User: What surface does this 90-residue minibinder cover on its target, a dual OB-containing domain-containing protein from a Gammaproteobacteria bacterium?

Target: MEIKQFLCLARYEAAGGFRVAAMHFDGEILGPWARLQGAGKGGALSLNAVRYRNKSPARPLDVFVAPVEAATPKPPQNENLLVAERPRWRKVGTYPRELLGDLCSSPLELWSDQTSTKAGSYDRVLAPEAMELDSSLVLIELDRYIVDVTRRPVSDQHVVRVRFSHLEREYRLLLSEDVMRRRYARYSVGEYEIKRPTAACITLGPPGKQGRIKRIAALIPLDD

Starting binder: MTPRERSLAEVRRAKEELSRRYNDVILALRRDPEARLDRREVAEIGAAFQGLKRRLGPHAGSPEAREINRELVADHRAFLAERRRRRAAR

The two are predicted to dock like this:
């Protein structure tokens, strides 16, 4: 077990709990990516596990230390790290928002853009394409996006997706960041445009019946 | 030379090559107000940047790696600023 330092870029819902998308950080050099997960079912972390001593949960731009037990790659999720809950994670600083944009990339596709689910756009990767991939985390820059709230056919819960353009392709992905998703899930069905420069953290999920689903794990304003 | 030192020397060479590419693209854009960024070239430059960042990770704590990183980030920032300037002008 080794205590390592990270920049938090997302805390998002997965497998009935949370995961943290982060970058290794030595105080100056950021990277590579890390996907922090727990020993429990599906690799989920409890909310308590992602809280600091002062009980605040980890948030984007936090610089923190956490106990890493092992690298646990599951291609294409090669960034996976098993972390312990003890010693408790500790916030040691905040990364400057004005530097966040420097971490964004501009991949031509989000891993593979061959197919879409019925309700999304370019939002999944099927098994053949996934076997050739070696990453599952990306940060991209948006200048605007639309929060797209729709009604489930057989539930009173709303589904929240994010629509955005990246390199001339129109994506529609599920939102997995919990605070924003829960807030918009209570909004009326409709489209809600956000016009501000934003870093979007996007994840490629575990295998499933509809393939590996791409999700928005964080939307971090690049401006004040 | 150790394997780590050889690896870092290779990263520096690749960074210098990418720096030249950044400069060429920025100058081309500045010379021609109607020039547009090819999205494939944007993606290639971004991939090269991210690849170098990944290769720097094992050298965390090295003063030379930190210098390379600062130069790489400065070049990338200039490129992003030029892209943003062009979008705003549309």
């Amino acid at each position: 077990m080794e205590i390592k330092q990270f920049l938090c870029l997302a805390r998002y819902e997965a497998a009935g709990g949370f995961r943290v998308a982060a970058m290794h950080f030595d105080g100056e050099i950021l990277g590579p990516w890390a996907r922090l997960q727990g020993a429990g079912k599906g690799g989920a972390l409890s909310l308590n596990a992602v809280r600091y001593r002062n009980k605040s949960p980890a948030r984007p731009l936090d610089v923190f230390v956490a106990p890493v037990e092992a690298a646990t790659p599951k291609p294409p999720q090669n960034e996976n790290l098993l972390v312990a809950e003890r010693p408790r994670w500790r916030k040691v600083g905040t990364y400057p928002r004005e530097l966040l944009g420097d971490l964004c990339s501009s991949p031509l596709e989000l891993w593979s853009d061959q197919t879409s689910t019925k309700a999304g756009s370019y939002d999944r990767v099927l098994a053949p394409e996934a076997m050739e991939l070696d990453s599952s985390l990306v940060l991209i820059e948006l200048d605007r996006y639309i929060v797209d709230v729709t009604r489930r056919p057989v539930s009173d819960q709303h589904v929240v997706r994010v629509r955005f353009s990246h390199l001339e392709r129109e994506y529609r992905l599920l939102l997995s960041e919990d605070v924003m998703r829960r807030r918009y899930a209570r909004y009326s069905v409709g489209e809600y445009e956000i016009k501000r420069p934003t870093a979007a953290c996007i994840t490629l999920g575990p295998p499933g019946k509809q393939g590996r689903i791409k999700r928005i794990a964080a939307l971090i304003p690049l401006d004040d | 030379m150790t394997p780590r030192e050889r690896s870092l020397a290779e990263v520096r060479r690749a960074k210098e090559e990418l720096s030249r590419r950044y400069n060429d693209v920025i100058l081309a854009l500045r010379r021609d107000p109607e020039a547009r960024l090819d999205r494939r070239e944007v993606a290639e430059i971004g991939a090269a940047f991210q690849g170098l960042k990944r290769r720097l990770g094992p050298h965390a704590g090295s003063p030379e790696a930190r210098e390379i990183n600062r130069e790489l980030v400065a070049d990338h920032r200039a490129f992003l600023a030029e892209r943003r300037r062009r979008r705003a002008a549309r």

Expert: It covers a patch made largely of loops, where acidic side chains lie among hydrophobic ones. Binder helix 2 rests against target P107 and L108, while arginines on helix 3 pair with target D26, E28, D102 and E141. All structures and outcomes here come from computational prediction, with no experiment behind them.

User: Taking the best design so far as the parent sequence for each trial, what does the binder edit R84E do?

Expert: Predicted affinity is far lower. R84, on helix 3, forms a salt bridge with target E141, and a glutamate would probably repel that partner. The edited binder cannot be placed reliably, so its contacts are unknown.

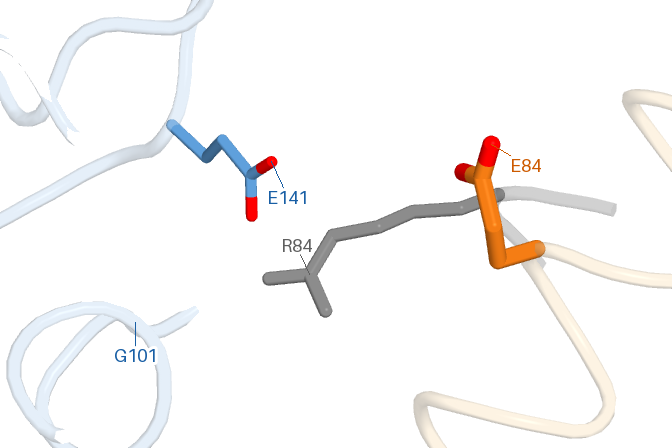
R84E near target G101 and E141, with the old side chain gray, the new one orange and target residues blue. Here and below, any dashes link polar atoms that lie close in one sampled model; the text counts only contacts that most of the models share.

User: What about E10R?

Expert: It lowers predicted affinity. Neither side chain at this helix 1 position keeps in touch with the target, so the contacts do not explain the loss.

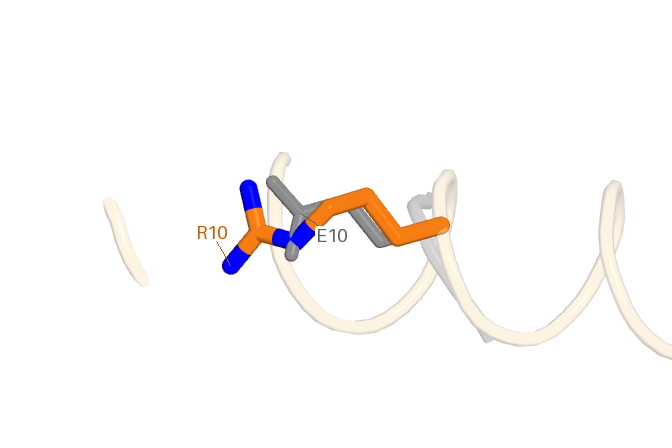
E10R, with no target residue close enough to draw.

User: And A60K?

Expert: Predicted affinity is about the same. Lysine lies against target D26, as the loop alanine does, without forming a salt bridge. Binder G61 and R66 lose hydrogen bonds to D26, while binder V42 meets target L167 and binder R39 nears the like-charged target R169.

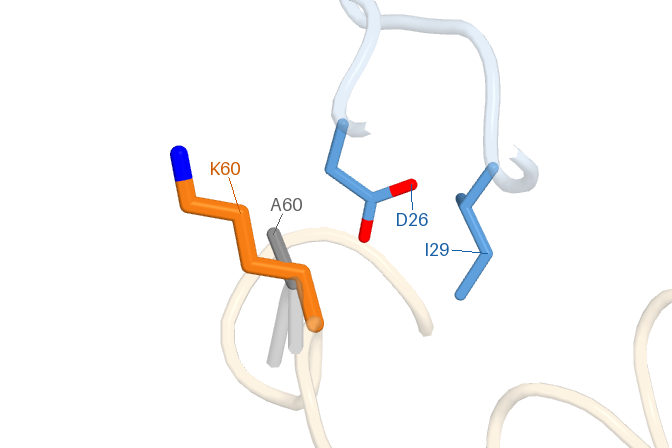
A60K with target D26 and I29.

User: How does G57F fare?

Expert: Predicted affinity is far higher, and this becomes the parent sequence. The helix 2 glycine only grazes target G31 and P32, whereas phenylalanine spreads over target H24, F25, D26, I29, L30, G31 and P32. The ring probably buries surface that glycine leaves open, and may also steady the helix. Binder R39 gains a salt bridge to target E168, although binder Q50, K53 and G61 give up contacts.

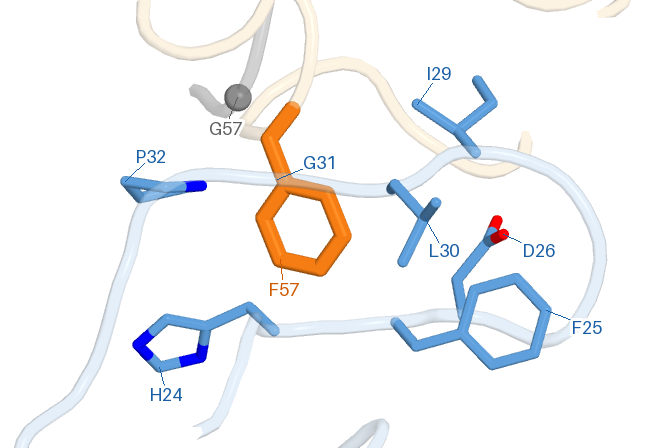
G57F with target H24, F25, D26 and I29 through P32.

User: What happens with L80F?

Expert: There is little change in predicted affinity. This helix 3 position shifts its contact from target D102 to G101, and binder H76 gains a hydrogen bond to the D102 backbone. The ring seems to trade one contact for another.

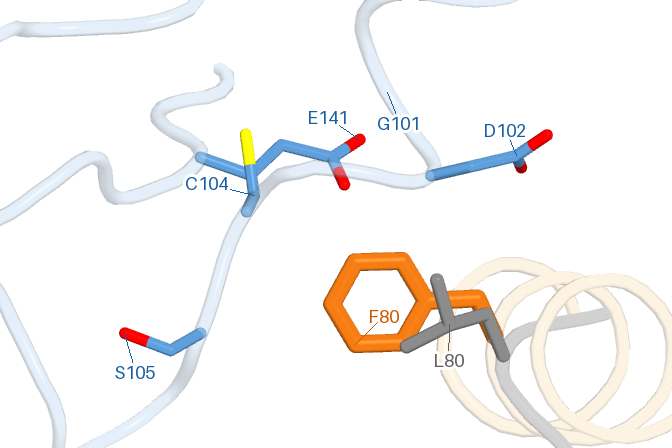
L80F with target G101, D102, C104, S105 and E141.

User: What does A60W do?

Expert: Predicted affinity holds roughly level. Tryptophan reaches beyond target D26 to H24, F25, I29 and G31, but binder F57 loses touch with F25, I29 and G31. The two aromatic side chains appear to compete for the same surface.

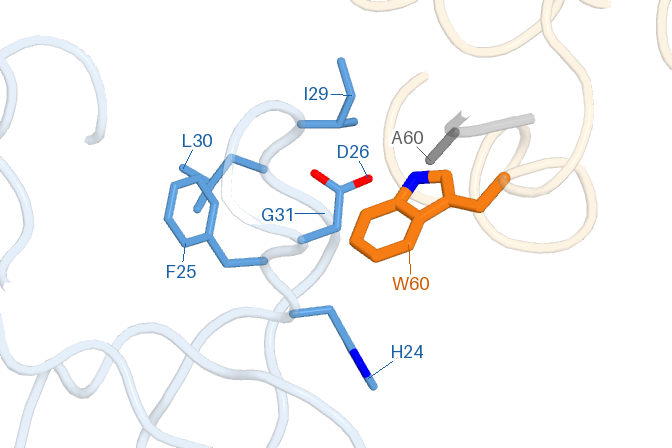
A60W with target H24, F25, D26, I29 and G31.

User: And R77N?

Expert: Predicted affinity is lower. Asparagine on helix 3 still touches target D102 but cannot reproduce arginine's salt bridge to it, a likely cause of the drop. The bridges from binder R39 to target E168 and binder R66 to target D26 also disappear.

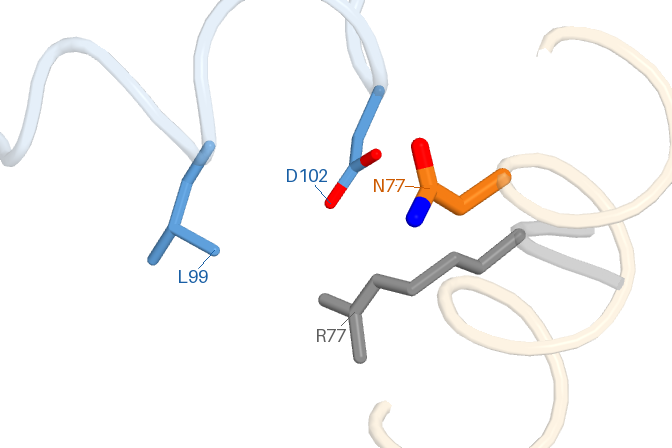
R77N with target L99 and D102.

User: What about R77M?

Expert: This also gives lower predicted affinity. Methionine stays against target D102 without the salt bridge, and binder R39 again loses its bridge to target E168. Since neither a polar nor a long hydrophobic replacement matches arginine, the positive charge probably matters.

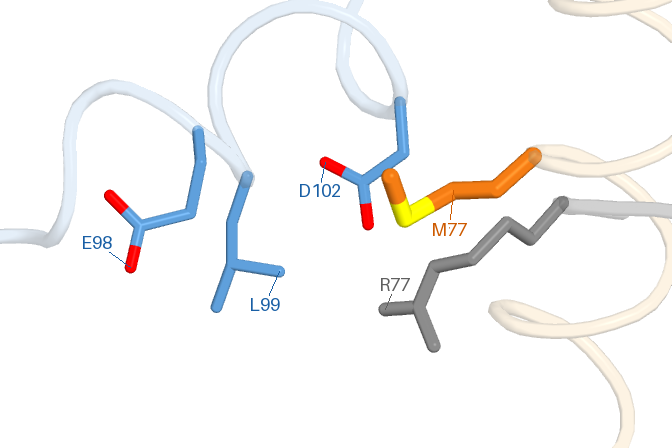
R77M with target E98, L99 and D102.

User: How does F57H compare?

Expert: Its predicted affinity is lower. Histidine keeps target H24, G31 and P32 and hydrogen-bonds to the I29 backbone, but no longer nestles against F25, D26, I29 or L30. Broad coverage by a nonpolar ring seems worth more here than the added polar bond.

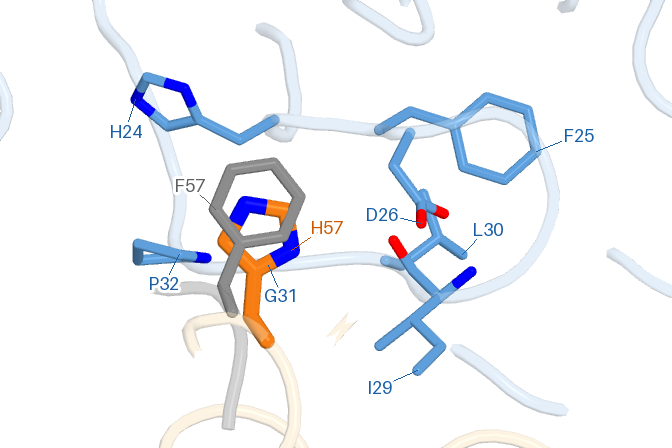
F57H with target H24, F25, D26 and I29 through P32.

User: What comes of A43P?

Expert: The edit lowers predicted affinity. Proline retains alanine's contacts with target P107 and L108 and adds S106, but it may distort helix 2. In keeping with that, binder R39 shifts from target L167 and E168 toward L108, and binder R40 loses its own contact with L108.

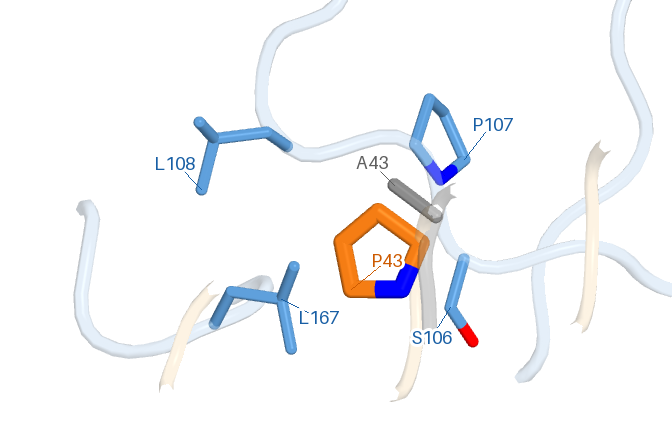
A43P with target S106, P107, L108 and L167.

User: And A60S?

Expert: Predicted affinity is essentially unchanged. Serine sits against target D26 just as alanine does, and its hydroxyl finds no new partner.

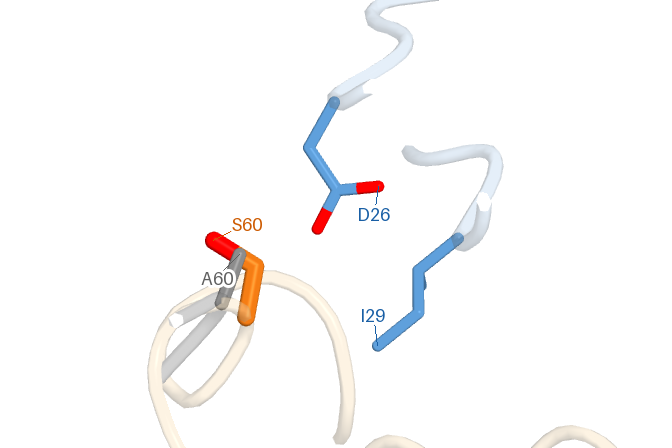
A60S with target D26 and I29.

User: What does R39L do?

Expert: It leaves predicted affinity about where it is. Leucine on helix 2 still touches target L167 but gives up arginine's hydrogen bond to that backbone and its salt bridge with target E168. Binder R66 also loses its bridge to target D26. These polar links apparently add little, perhaps because water competes for them.

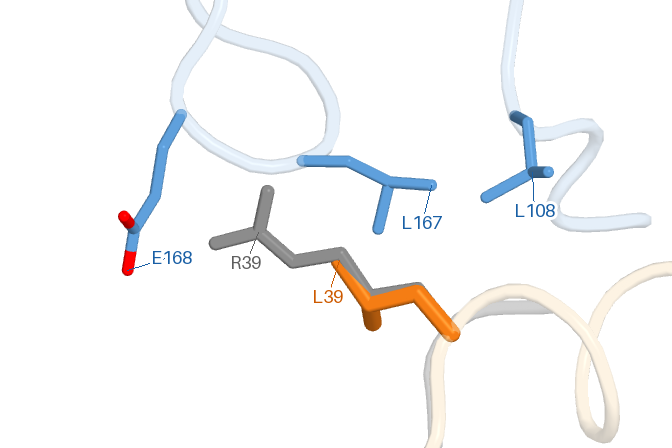
R39L with target L108, L167 and E168.

User: How about A60I?

Expert: Predicted affinity comes out lower. Isoleucine keeps target D26 and adds I29, while binder F57 loses target F25 and I29, and binder R39 its bridge to target E168. The branched side chain may crowd F57. Tryptophan displaces F57 contacts too without a penalty, possibly because it covers more of the surface itself.

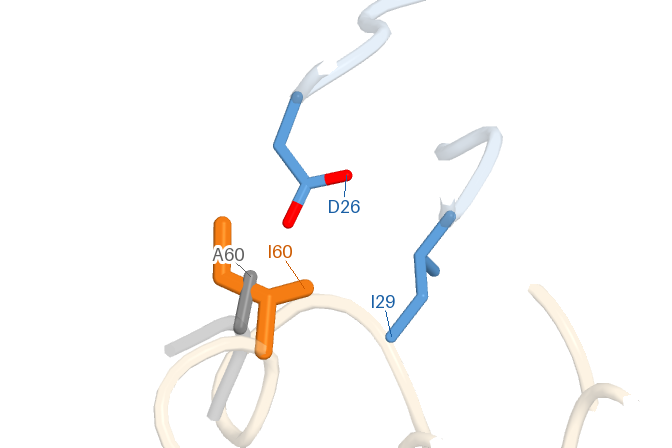
A60I with target D26 and I29.

User: What happens with N69D?

Expert: Predicted affinity hardly moves. Both of these similarly shaped side chains reach from helix 3 to target I29. Binder R39 loses its bridge to target E168, again at no evident cost.

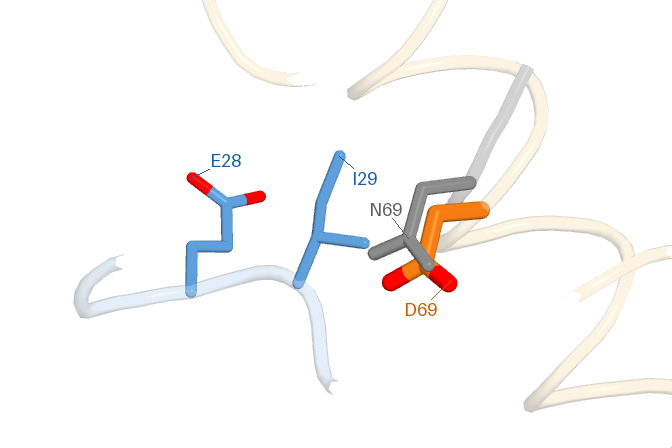
N69D with target E28 and I29.

User: And R54N?

Expert: Predicted affinity is higher, so R54N joins G57F in the parent sequence. Arginine and asparagine at this helix 2 position both lean on target P32, and the contacts do not explain the gain.

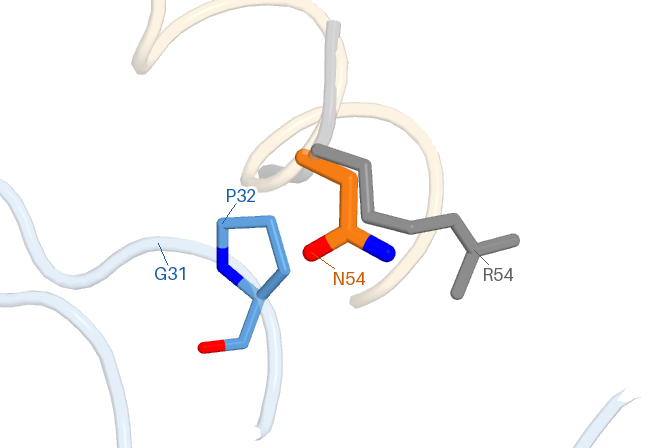
R54N with target G31 and P32.

User: What does G51R do?

Expert: The predicted affinity is similar to that of the new parent sequence. Neither residue at this helix 2 site makes a lasting target contact. Binder K53 gains a hydrogen bond to the backbone of target G31, with no apparent benefit.

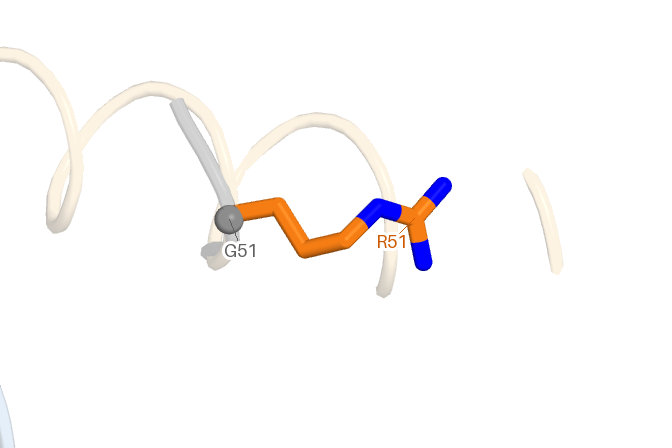
G51R, with no target residue close enough to draw.

User: How does R66K fare?

Expert: Predicted affinity stays about level. In this parent sequence, R66 on helix 3 simply rests against target E28, and lysine, also long and positive, does the same.

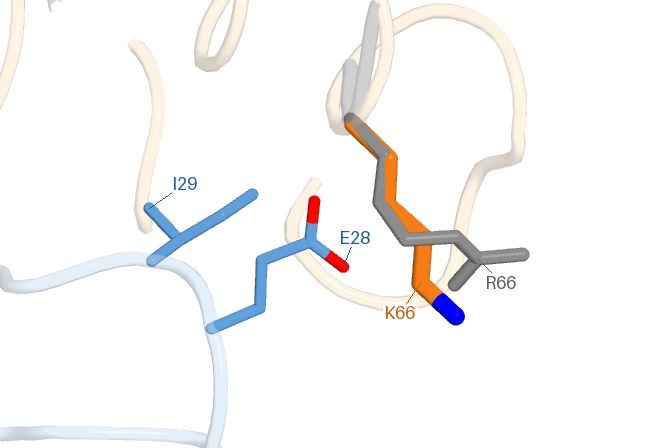
R66K with target E28 and I29.

User: What about R39P?

Expert: It makes little difference to predicted affinity. Like leucine, proline keeps contact with target L167 while losing the backbone hydrogen bond and the bridge to target E168. It may be tolerated better than at binder position 43 because it comes earlier in helix 2.

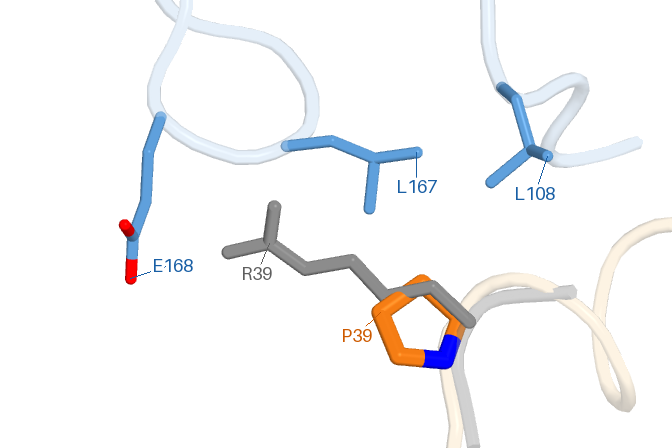
R39P with target L108, L167 and E168.

User: Which design is best overall, and what does this target want from a binder?

Expert: The best is G57F/R54N, with far higher predicted affinity than the start and a confidently modelled interface.

Final binder: MTPRERSLAEVRRAKEELSRRYNDVILALRRDPEARLDRREVAEIGAAFQGLKNRLFPHAGSPEAREINRELVADHRAFLAERRRRRAAR

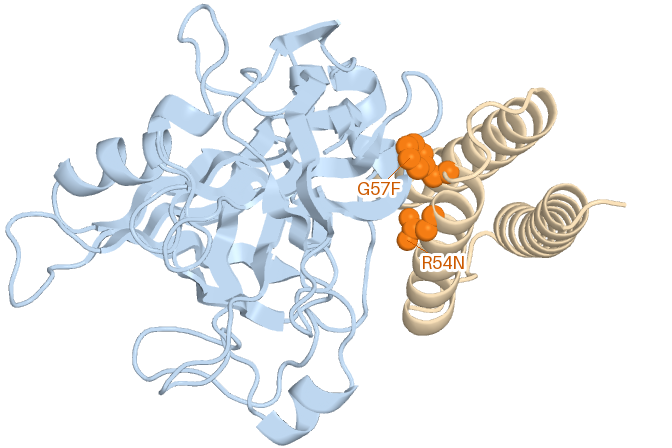
The final complex, with the target pale blue, the binder pale orange and the G57F/R54N side chains as orange spheres.

The predictions favor a nonpolar aromatic ring at binder position 57, covering the target patch around H24, F25, I29 and P32, where phenylalanine beats both glycine and histidine. They also favor arginines at binder positions 77 and 84, opposite target D102 and E141. Asparagine is preferred to arginine at binder position 54, for unclear reasons, and alanine suits position 43 beside target P107 and L108.

Binder positions 39, 51, 66, 69 and 80 tolerate the replacements tried, and position 60 accepts lysine, serine or tryptophan without gain. The predictions argue against reversing the charge at 84, removing it at 77, and introducing proline at 43, isoleucine at 60 or arginine at 10.